Researcher: The target is a DUF1499 domain-containing protein from Acetobacteraceae: MLARRDVLRRGMPVLVALGGGIGLGACRAQPIYQSTGAQFPGRGNLAEREAQIRRAAASQGGWHLQSIRPGLLRGTNTWRSHQMTVDIAFDVRGFSITYVNSVNLDYSGGQIHSAYNDRVRALESAILRGA

The starting binder is a nanobody, numbered sequentially along its chain: QVQLVESGGALVQPGGSLRLSCAASGFTFRFYNMRWYRQAPGKEREWVAGIRILEGSTSYEDSVKGRFTISRDDARNTVYLQMNSLKPEDTAVYYCAAGSQGYDLSSDEALYWGQGTQVTVSS

Predicted complex (target, then binder):
Amino acid sequence: MLARRDVLRRGMPVLVALGGGIGLGACRAQPIYQSTGAQFPGRGNLAEREAQIRRAAASQGGWHLQSIRPGLLRGTNTWRSHQMTVDIAFDVRGFSITYVNSVNLDYSGGQIHSAYNDRVRALESAILRGA
Amino acid sequence: QVQLVESGGALVQPGGSLRLSCAASGFTFRFYNMRWYRQAPGKEREWVAGIRILEGSTSYEDSVKGRFTISRDDARNTVYLQMNSLKPEDTAVYYCAAGSQGYDLSSDEALYWGQGTQVTVSS
Repeated sequence: MLARRDVLRRGMPVLVALGGGIGLGACRAQPIYQSTGAQFPGRGNLAEREAQIRRAAASQGGWHLQSIRPGLLRGTNTWRSHQMTVDIAFDVRGFSITYVNSVNLDYSGGQIHSAYNDRVRALESAILRGA
Repeated sequence: QVQLVESGGALVQPGGSLRLSCAASGFTFRFYNMRWYRQAPGKEREWVAGIRILEGSTSYEDSVKGRFTISRDDARNTVYLQMNSLKPEDTAVYYCAAGSQGYDLSSDEALYWGQGTQVTVSS
């Protein structure tokens, strides 16, 4: 007979006064990062911009980019048991990187595992370093 | 910091007209689609209209086609919803939202939401 006693014993007694994660910042998922719009360095036409984004993604590893239409790439990156999917919208002047979907990254309530944010920031930076 | 601020909600008589505005900031406007949703008391939020800023294409929920028009002013980063021939069933809180270009305009998933503005059509 499994009473709910199990639950109480885990929930309470002692204090897991560890509840302090917030004040210490240690255990929280992070607010999801969106690259809301950035400018490409230098000049280029749309095909050159797509190539620049594809080279940047290749330099970061794990990215597969599919063209949805001119000016819109969908990128998927998979590692271990995680997956992330982003949309990269761009024109000749600039680009954005925005969340589409994820697997096993704890996306909830505008929060996500830091590994997602790290990869978006890295991709953004790699695009901005383009020649 | 992304912000979407709706305005223009009011009490109007059936058959009247109203224009809602949504001022956007904190992102590069042209890379997003902008959408209007509404939620009547006791009902789920429903999509009303959307516009893809870069290409200008629009889409509307069937019950508002021909009565509502979505438009934008790129210089002001603002989206509008012109509502004509208003009916009591249009009464709701209207929300502005921003979505990635890769989402359908009618998607229930959006990246950013405004606070809402109340529209009341009283008979």

Modeller: Every structure and outcome here is computed rather than measured, by assessing the interface of a predicted complex.

Researcher: What happens to binding of the target when the binder carries Y32F?

Modeller: Binding is predicted to improve. In the binder's CDR1, Tyr32 hydrogen-bonds to the backbone of target Thr36 and rests against target Thr98. Phenylalanine lacks the hydroxyl and lies against both threonines. As the pose adjusts, binder Thr28 gains a hydrogen bond to that same Thr36 backbone, while binder Gln101 leaves target Leu72. The new packing and bond may more than repay the lost hydroxyl. Y32F joins the parent sequence.

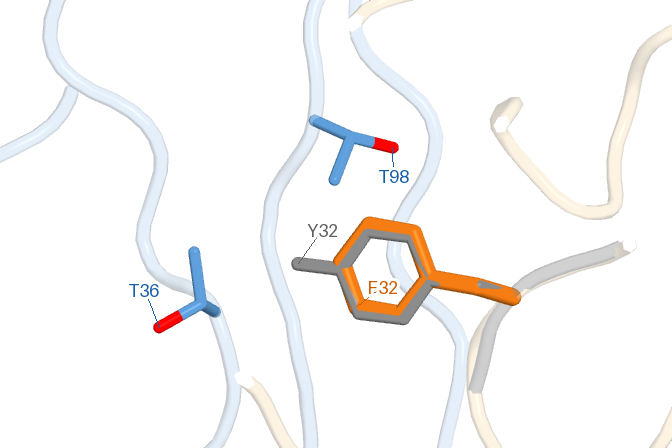
Y32F beside target Thr36 and Thr98, with the old side chain in gray, the new one in orange and target residues in blue. In every panel, a dashed line is a polar contact in that particular model; only those that persist from model to model count as bonds in the text.

Researcher: Should F31V be considered a gain-of-binding variant?

Modeller: No, it is predicted to lose much of its binding. Phe31 in the binder's CDR1 covers a strand surface formed by target Ala89, Phe90, Asp91, Gly94, Phe95 and Ser96. With valine, the binder cannot be placed reliably. A short, branched side chain probably cannot span the patch as a flat ring does, and the parent sequence keeps Phe31.

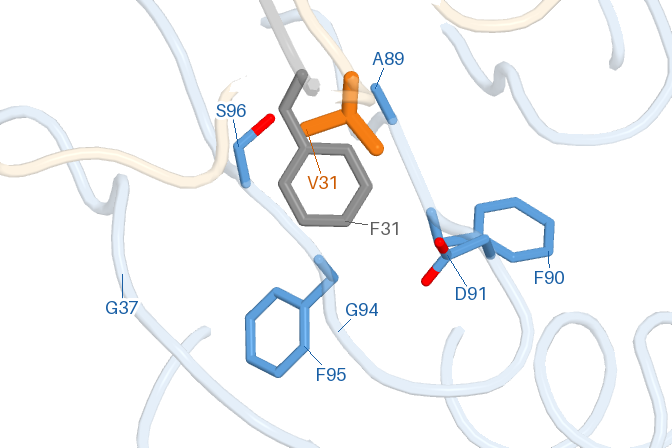
F31V with target Gly37, Ala89 to Asp91 and Gly94 to Ser96.

Researcher: I'd welcome your opinion on whether Y103H pushes affinity up or down.

Modeller: Neither direction, the prediction suggests. Binder Tyr103, in CDR3, leans on target Val100 and hydrogen-bonds to its backbone. The smaller histidine only grazes target Asp87, Tyr99 and Val100, but the binder moves and its Glu55 forms a salt bridge with target Arg69. That may offset the loss. The replacement is not kept.

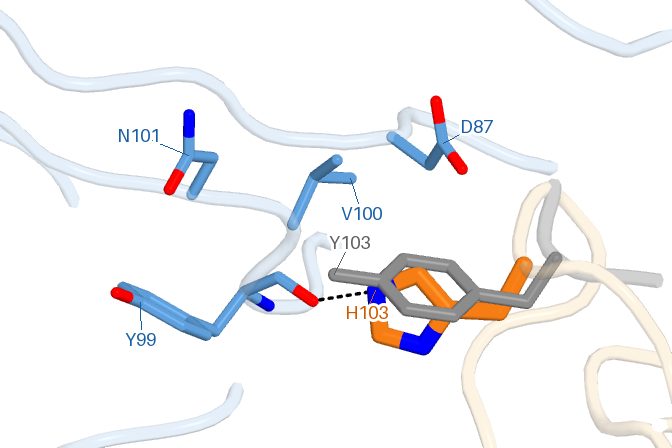
Y103H with target Asp87, Tyr99, Val100 and Asn101.

Researcher: What's the effect of D108V on binding?

Modeller: Neutral, as modelled. The pose moves, but neither aspartate nor valine at this CDR3 position holds a lasting contact with the target, which may be why removing the charge matters little. The parent sequence is unchanged.

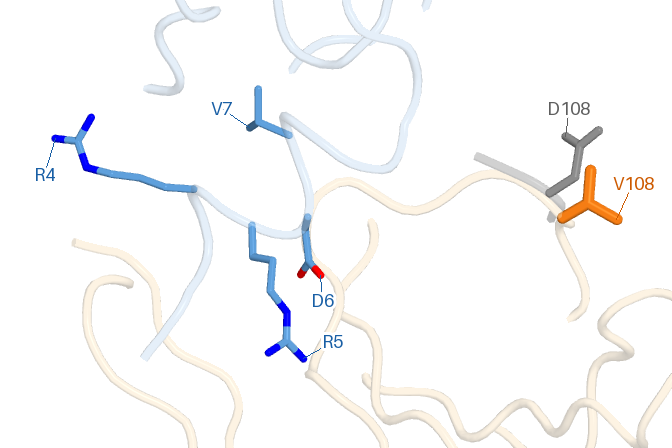
D108V with target Arg4, Arg5, Asp6 and Val7.

Researcher: What happens to binding with G102E?

Modeller: It is expected to deteriorate sharply. The backbone of binder Gly102, in CDR3, hydrogen-bonds to target Arg74 and Asp87, whereas glutamate merely brushes Asp87. Its neighbours suffer too: binder Gln101 loses its backbone bond to target Arg69, and binder Tyr103 its packing against target Val100. The loop probably needs glycine to approach so closely, and an acid beside target Asp87 may add repulsion. Glycine stays.

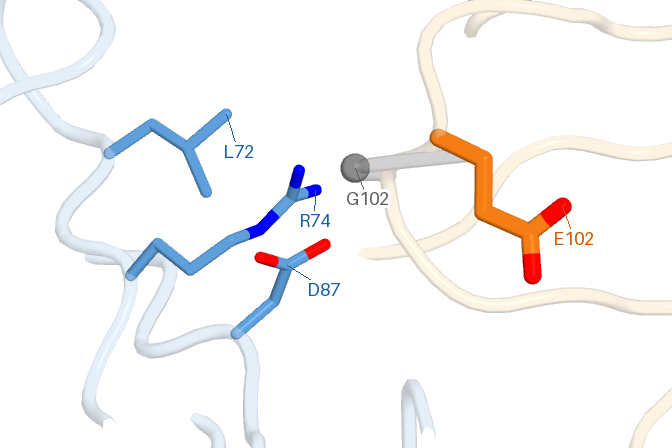
G102E with target Leu72, Arg74 and Asp87.

Researcher: Does F31W count as a gain-of-binding variant?

Modeller: No, the predicted loss is large. Tryptophan reaches most of the patch that phenylalanine covers, but gives up target Asp91 and instead presses on target Thr36, bonding to its backbone. In the altered pose, binder Gly26, Phe27 and Thr28 each lose an interaction with that threonine. The larger ring seems to displace the rest of CDR1, so it is not carried forward.

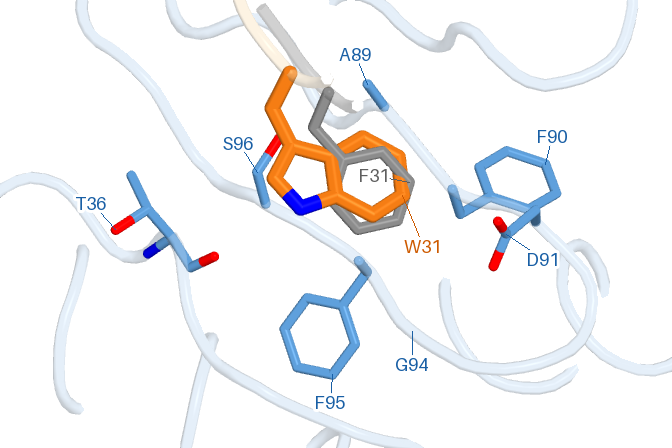
F31W with target Thr36, Ala89 to Asp91 and Gly94 to Ser96.

Researcher: In your opinion, does R30Q/F31I/D104W push affinity up or down?

Modeller: Far down, by prediction, with no dependable model of the complex. In the binder, R30Q removes a salt bridge to target Asp91, along with a like charge near target Arg93, and F31I takes the ring off the strand patch. D104W adds bulk at a CDR3 position with no stable contact. Losing the ring would fit the F31V result, but the replacements cannot be judged separately. None is kept.

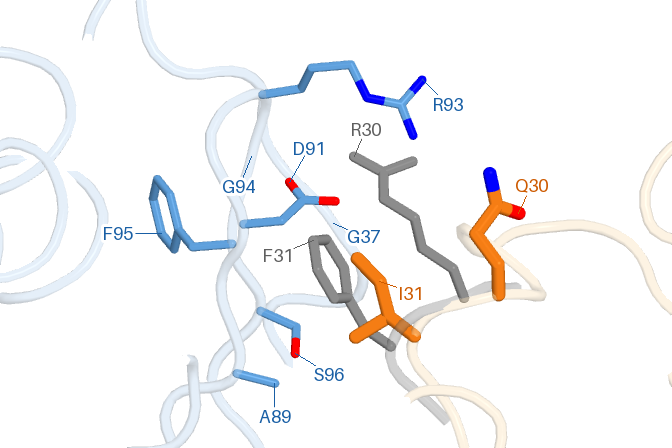
F31I and R30Q, laid onto the parent sequence's pose, with target residues including Ala89, Asp91, Arg93 and Phe95.

Researcher: What does D108I do to binding?

Modeller: Neutral is the prediction. The pose changes, yet isoleucine, like valine, finds no steady partner on the target. A larger hydrophobic group appears to offer nothing here, and the parent sequence retains Asp108.

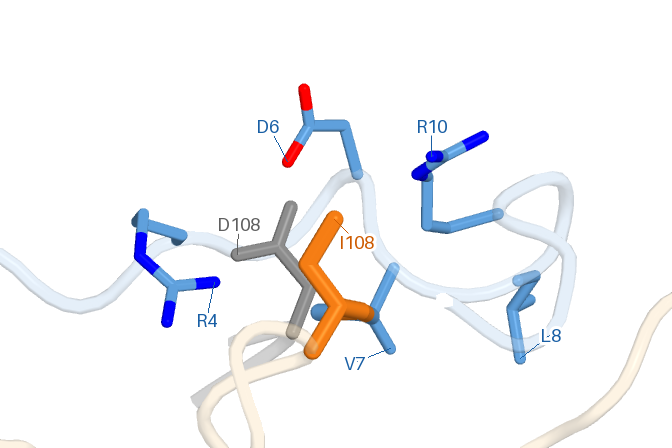
D108I with target Arg4, Asp6, Val7, Leu8 and Arg10.

Researcher: What happens when the binder carries F27N/G102W/Y112H?

Modeller: Predicted binding deteriorates severely, and no trustworthy pose emerges. In the parent sequence, Phe27 sits against target Thr36, Gly102 bonds to target Arg74 and Asp87, and Tyr112 in CDR3 skims target Gln34 and Thr36. Tryptophan could crowd the close approach that glycine allows, in keeping with G102E, though the other replacements may contribute. The variant is set aside.

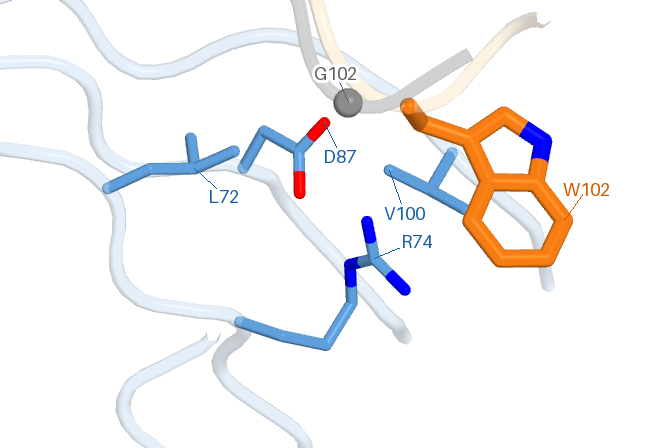
G102W with target Leu72, Arg74, Asp87 and Val100.

Researcher: Should G26D/F32W/R52F be considered a gain of binding?

Modeller: No, computed binding falls steeply, and the binder's placement becomes uncertain. Binder Gly26 bonds through its backbone to target Thr36, and binder Phe32 lies against target Thr36 and Thr98, so larger residues might disturb CDR1. R52F removes a CDR2 positive charge near target Arg69, which could help in principle, but any benefit is hidden in this combination. The parent sequence stands.

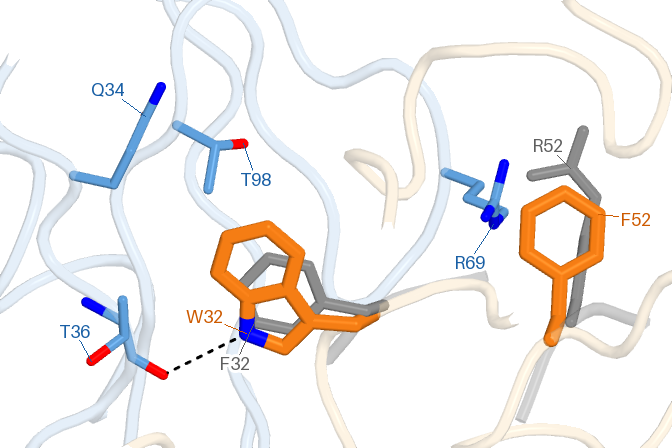
F32W and R52F with target Gln34, Thr36, Arg69 and Thr98.

Researcher: Would you say E55Q moves affinity up or down?

Modeller: Neither way, as computed. Glu55 in the binder's CDR2 has no persistent contact, and the uncharged glutamine only just reaches target Arg69. The shifted pose adds a salt bridge between binder Arg45 and target Asp6, without evident benefit. The replacement is left out.

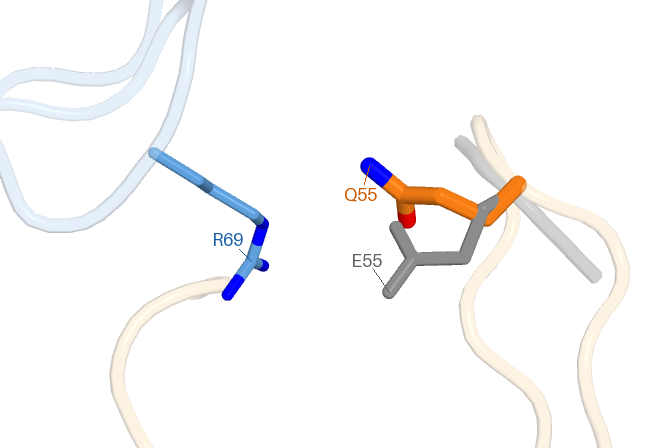
E55Q with target Arg69.

Researcher: What's the effect of F32V?

Modeller: Negative, in the prediction. Binder Phe32 touches target Thr36 and Thr98, while valine holds on to neither and the pose moves. Since tyrosine also reaches both residues, this position seems to need the length of a ring to meet the target. Phenylalanine remains.

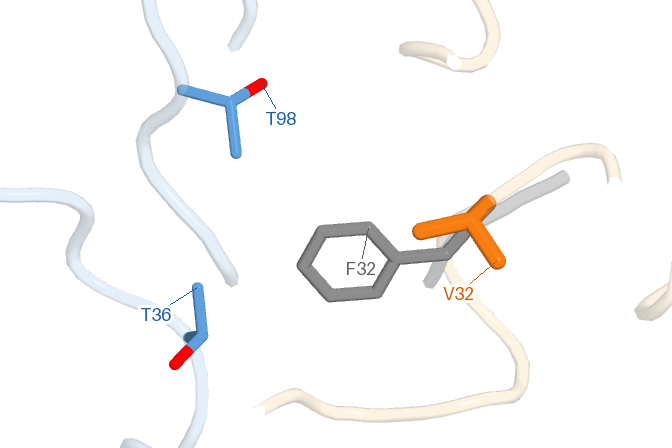
F32V with target Thr36 and Thr98.

Researcher: How does binding respond to F27I/S100R/L111F?

Modeller: It is predicted to deteriorate greatly, leaving no credible pose in which to read new contacts. In CDR3, binder Ser100 hydrogen-bonds to target Asp87 and Thr98, and binder Leu111 packs against that threonine. Arginine might pair with an aspartate, but may be too long for a site where serine fits. L111F also adds bulk and F27I removes a ring from target Thr36, so the cause is unresolved. None is adopted.

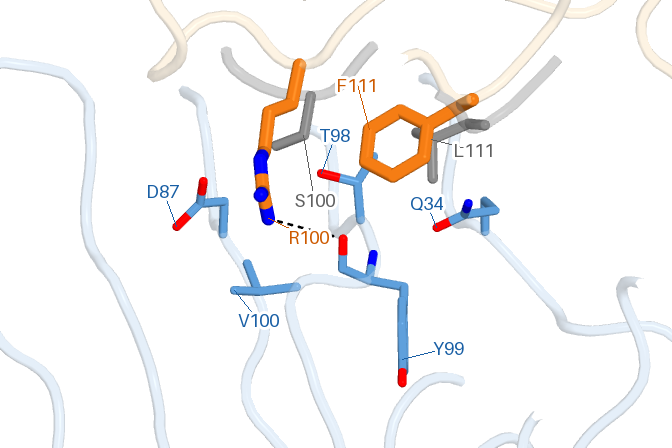
L111F and S100R with target Gln34, Asp87 and Thr98 to Val100.

Researcher: Is F27M/F31Y/I53G a gain-of-binding variant?

Modeller: Yes, it gains predicted binding. Binder Tyr31 keeps the whole phenylalanine patch, extends to target Gly37, and hydrogen-bonds to target Asp91 and the backbone of target Gly94. Binder Met27 meets target Thr36 more lightly than phenylalanine does, and binder Thr28 loses the bond it gained with Y32F. Position 53 in CDR2 has no firm contact before or after, but neighbouring binder Leu54 now reaches target Asp91.

Tyrosine plausibly suits a flat patch with a polar edge, and glycine may let CDR2 settle closer, though no replacement is isolated. All three enter the parent sequence.

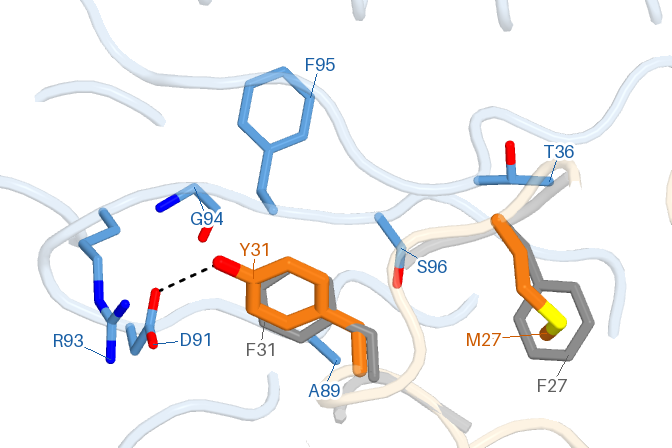
F31Y and F27M with target residues including Thr36, Ala89, Asp91 and Gly94.

Researcher: I'd welcome your view on whether Y31W/R52Y/L54T sends affinity up or down.

Modeller: Down, by a wide predicted margin, and the binding arrangement is unclear. The variant removes the hydroxyl of binder Tyr31 and shortens binder Leu54, and both residues engage target Asp91 in the parent sequence. Removing the charge of binder Arg52 near target Arg69 does not rescue it. This agrees with F31W alone, without proving tryptophan responsible. The variant is dropped.

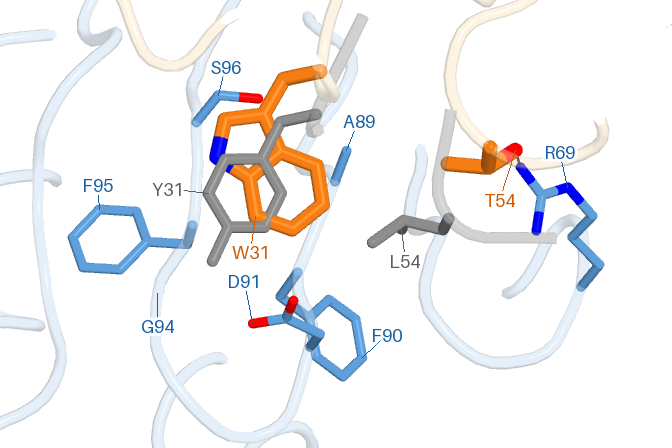
Y31W and L54T with target Arg69, Ala89 to Asp91 and Gly94 to Ser96.

Researcher: What's the effect of F29L?

Modeller: Positive, as modelled. Neither side chain at this CDR1 position makes a sustained target contact, so the effect looks indirect. Binder Met27 now packs against target Thr36, and binder Leu111 against target Gln34. Binder Gln101 exchanges its backbone bond to target Arg69 for a side-chain one and leaves target Ala89. The contacts do not show how leucine brings this about. F29L joins the parent sequence.

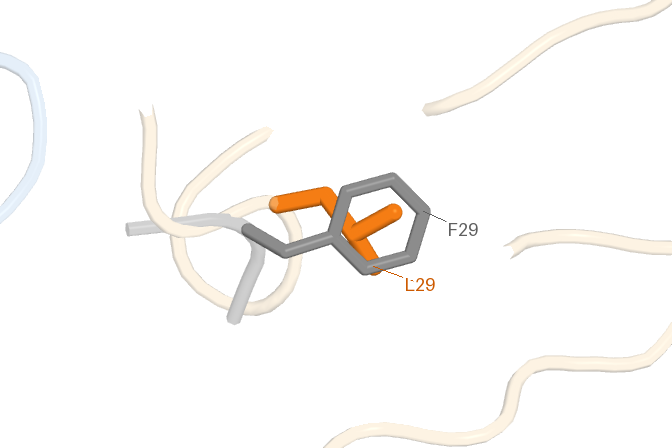
F29L, with the old binder laid onto the new pose and no target residue near enough to draw.

Researcher: What happens to binding when the binder carries D108K?

Modeller: It is expected to stay level. Lysine, like aspartate, forms no steady contact, although binder Gln101 regains its packing with target Ala89. Even reversing the charge appears to matter little here, and the parent sequence stays as it is.

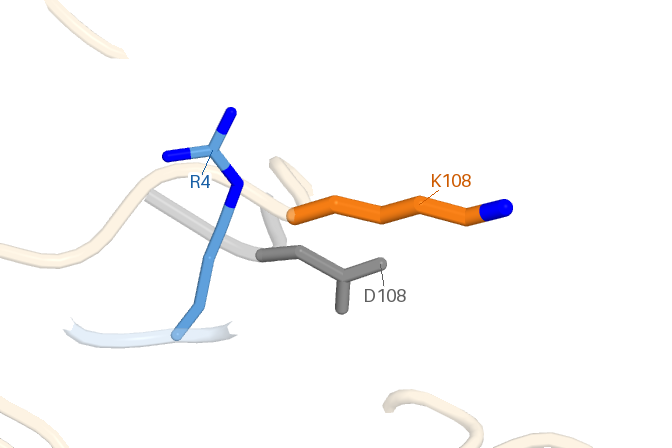
D108K with target Arg4.

Researcher: Which design comes out best overall?

Modeller: The one carrying F27M/F29L/F31Y/Y32F/I53G, which has a confidently modelled interface and far better predicted binding than the start: QVQLVESGGALVQPGGSLRLSCAASGMTLRYFNMRWYRQAPGKEREWVAGIRGLEGSTSYEDSVKGRFTISRDDARNTVYLQMNSLKPEDTAVYYCAAGSQGYDLSSDEALYWGQGTQVTVSS

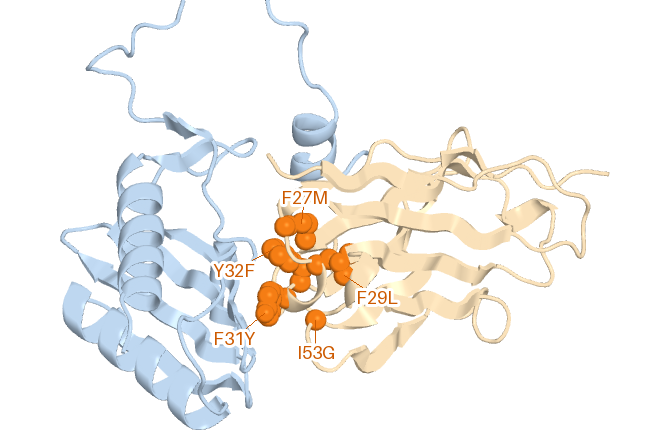
The whole final complex, with the target pale blue, the binder pale orange and side chains that differ from the start as orange spheres.

Researcher: What does this target want from a binder?

Modeller: The predictions favor a single aromatic ring at binder position 31, covering the target strands around Ala89 to Ser96, with tyrosine adding bonds to target Asp91 and Gly94. They favor phenylalanine at binder position 32, against target Thr36 and Thr98. Around these, the backbones of binder Gly26 and Thr28 hold target Thr36, binder Arg30 pairs with target Asp91, and binder Leu54 packs alongside. Leucine is preferred to phenylalanine at binder position 29, apparently indirectly.

In CDR3, the favored design keeps binder Ser100 and Gly102 small and bonded to target Asp87, with binder Gln101 bonded to target Arg69 and binder Tyr103 against target Val100, although histidine is tolerated there. The replacements tried at binder positions 55 and 108 bring no predicted gain. The predictions argue against valine at binder position 31 or 32, tryptophan at 31 and glutamate at 102, and, less certainly, against other bulky side chains at 100 and 102.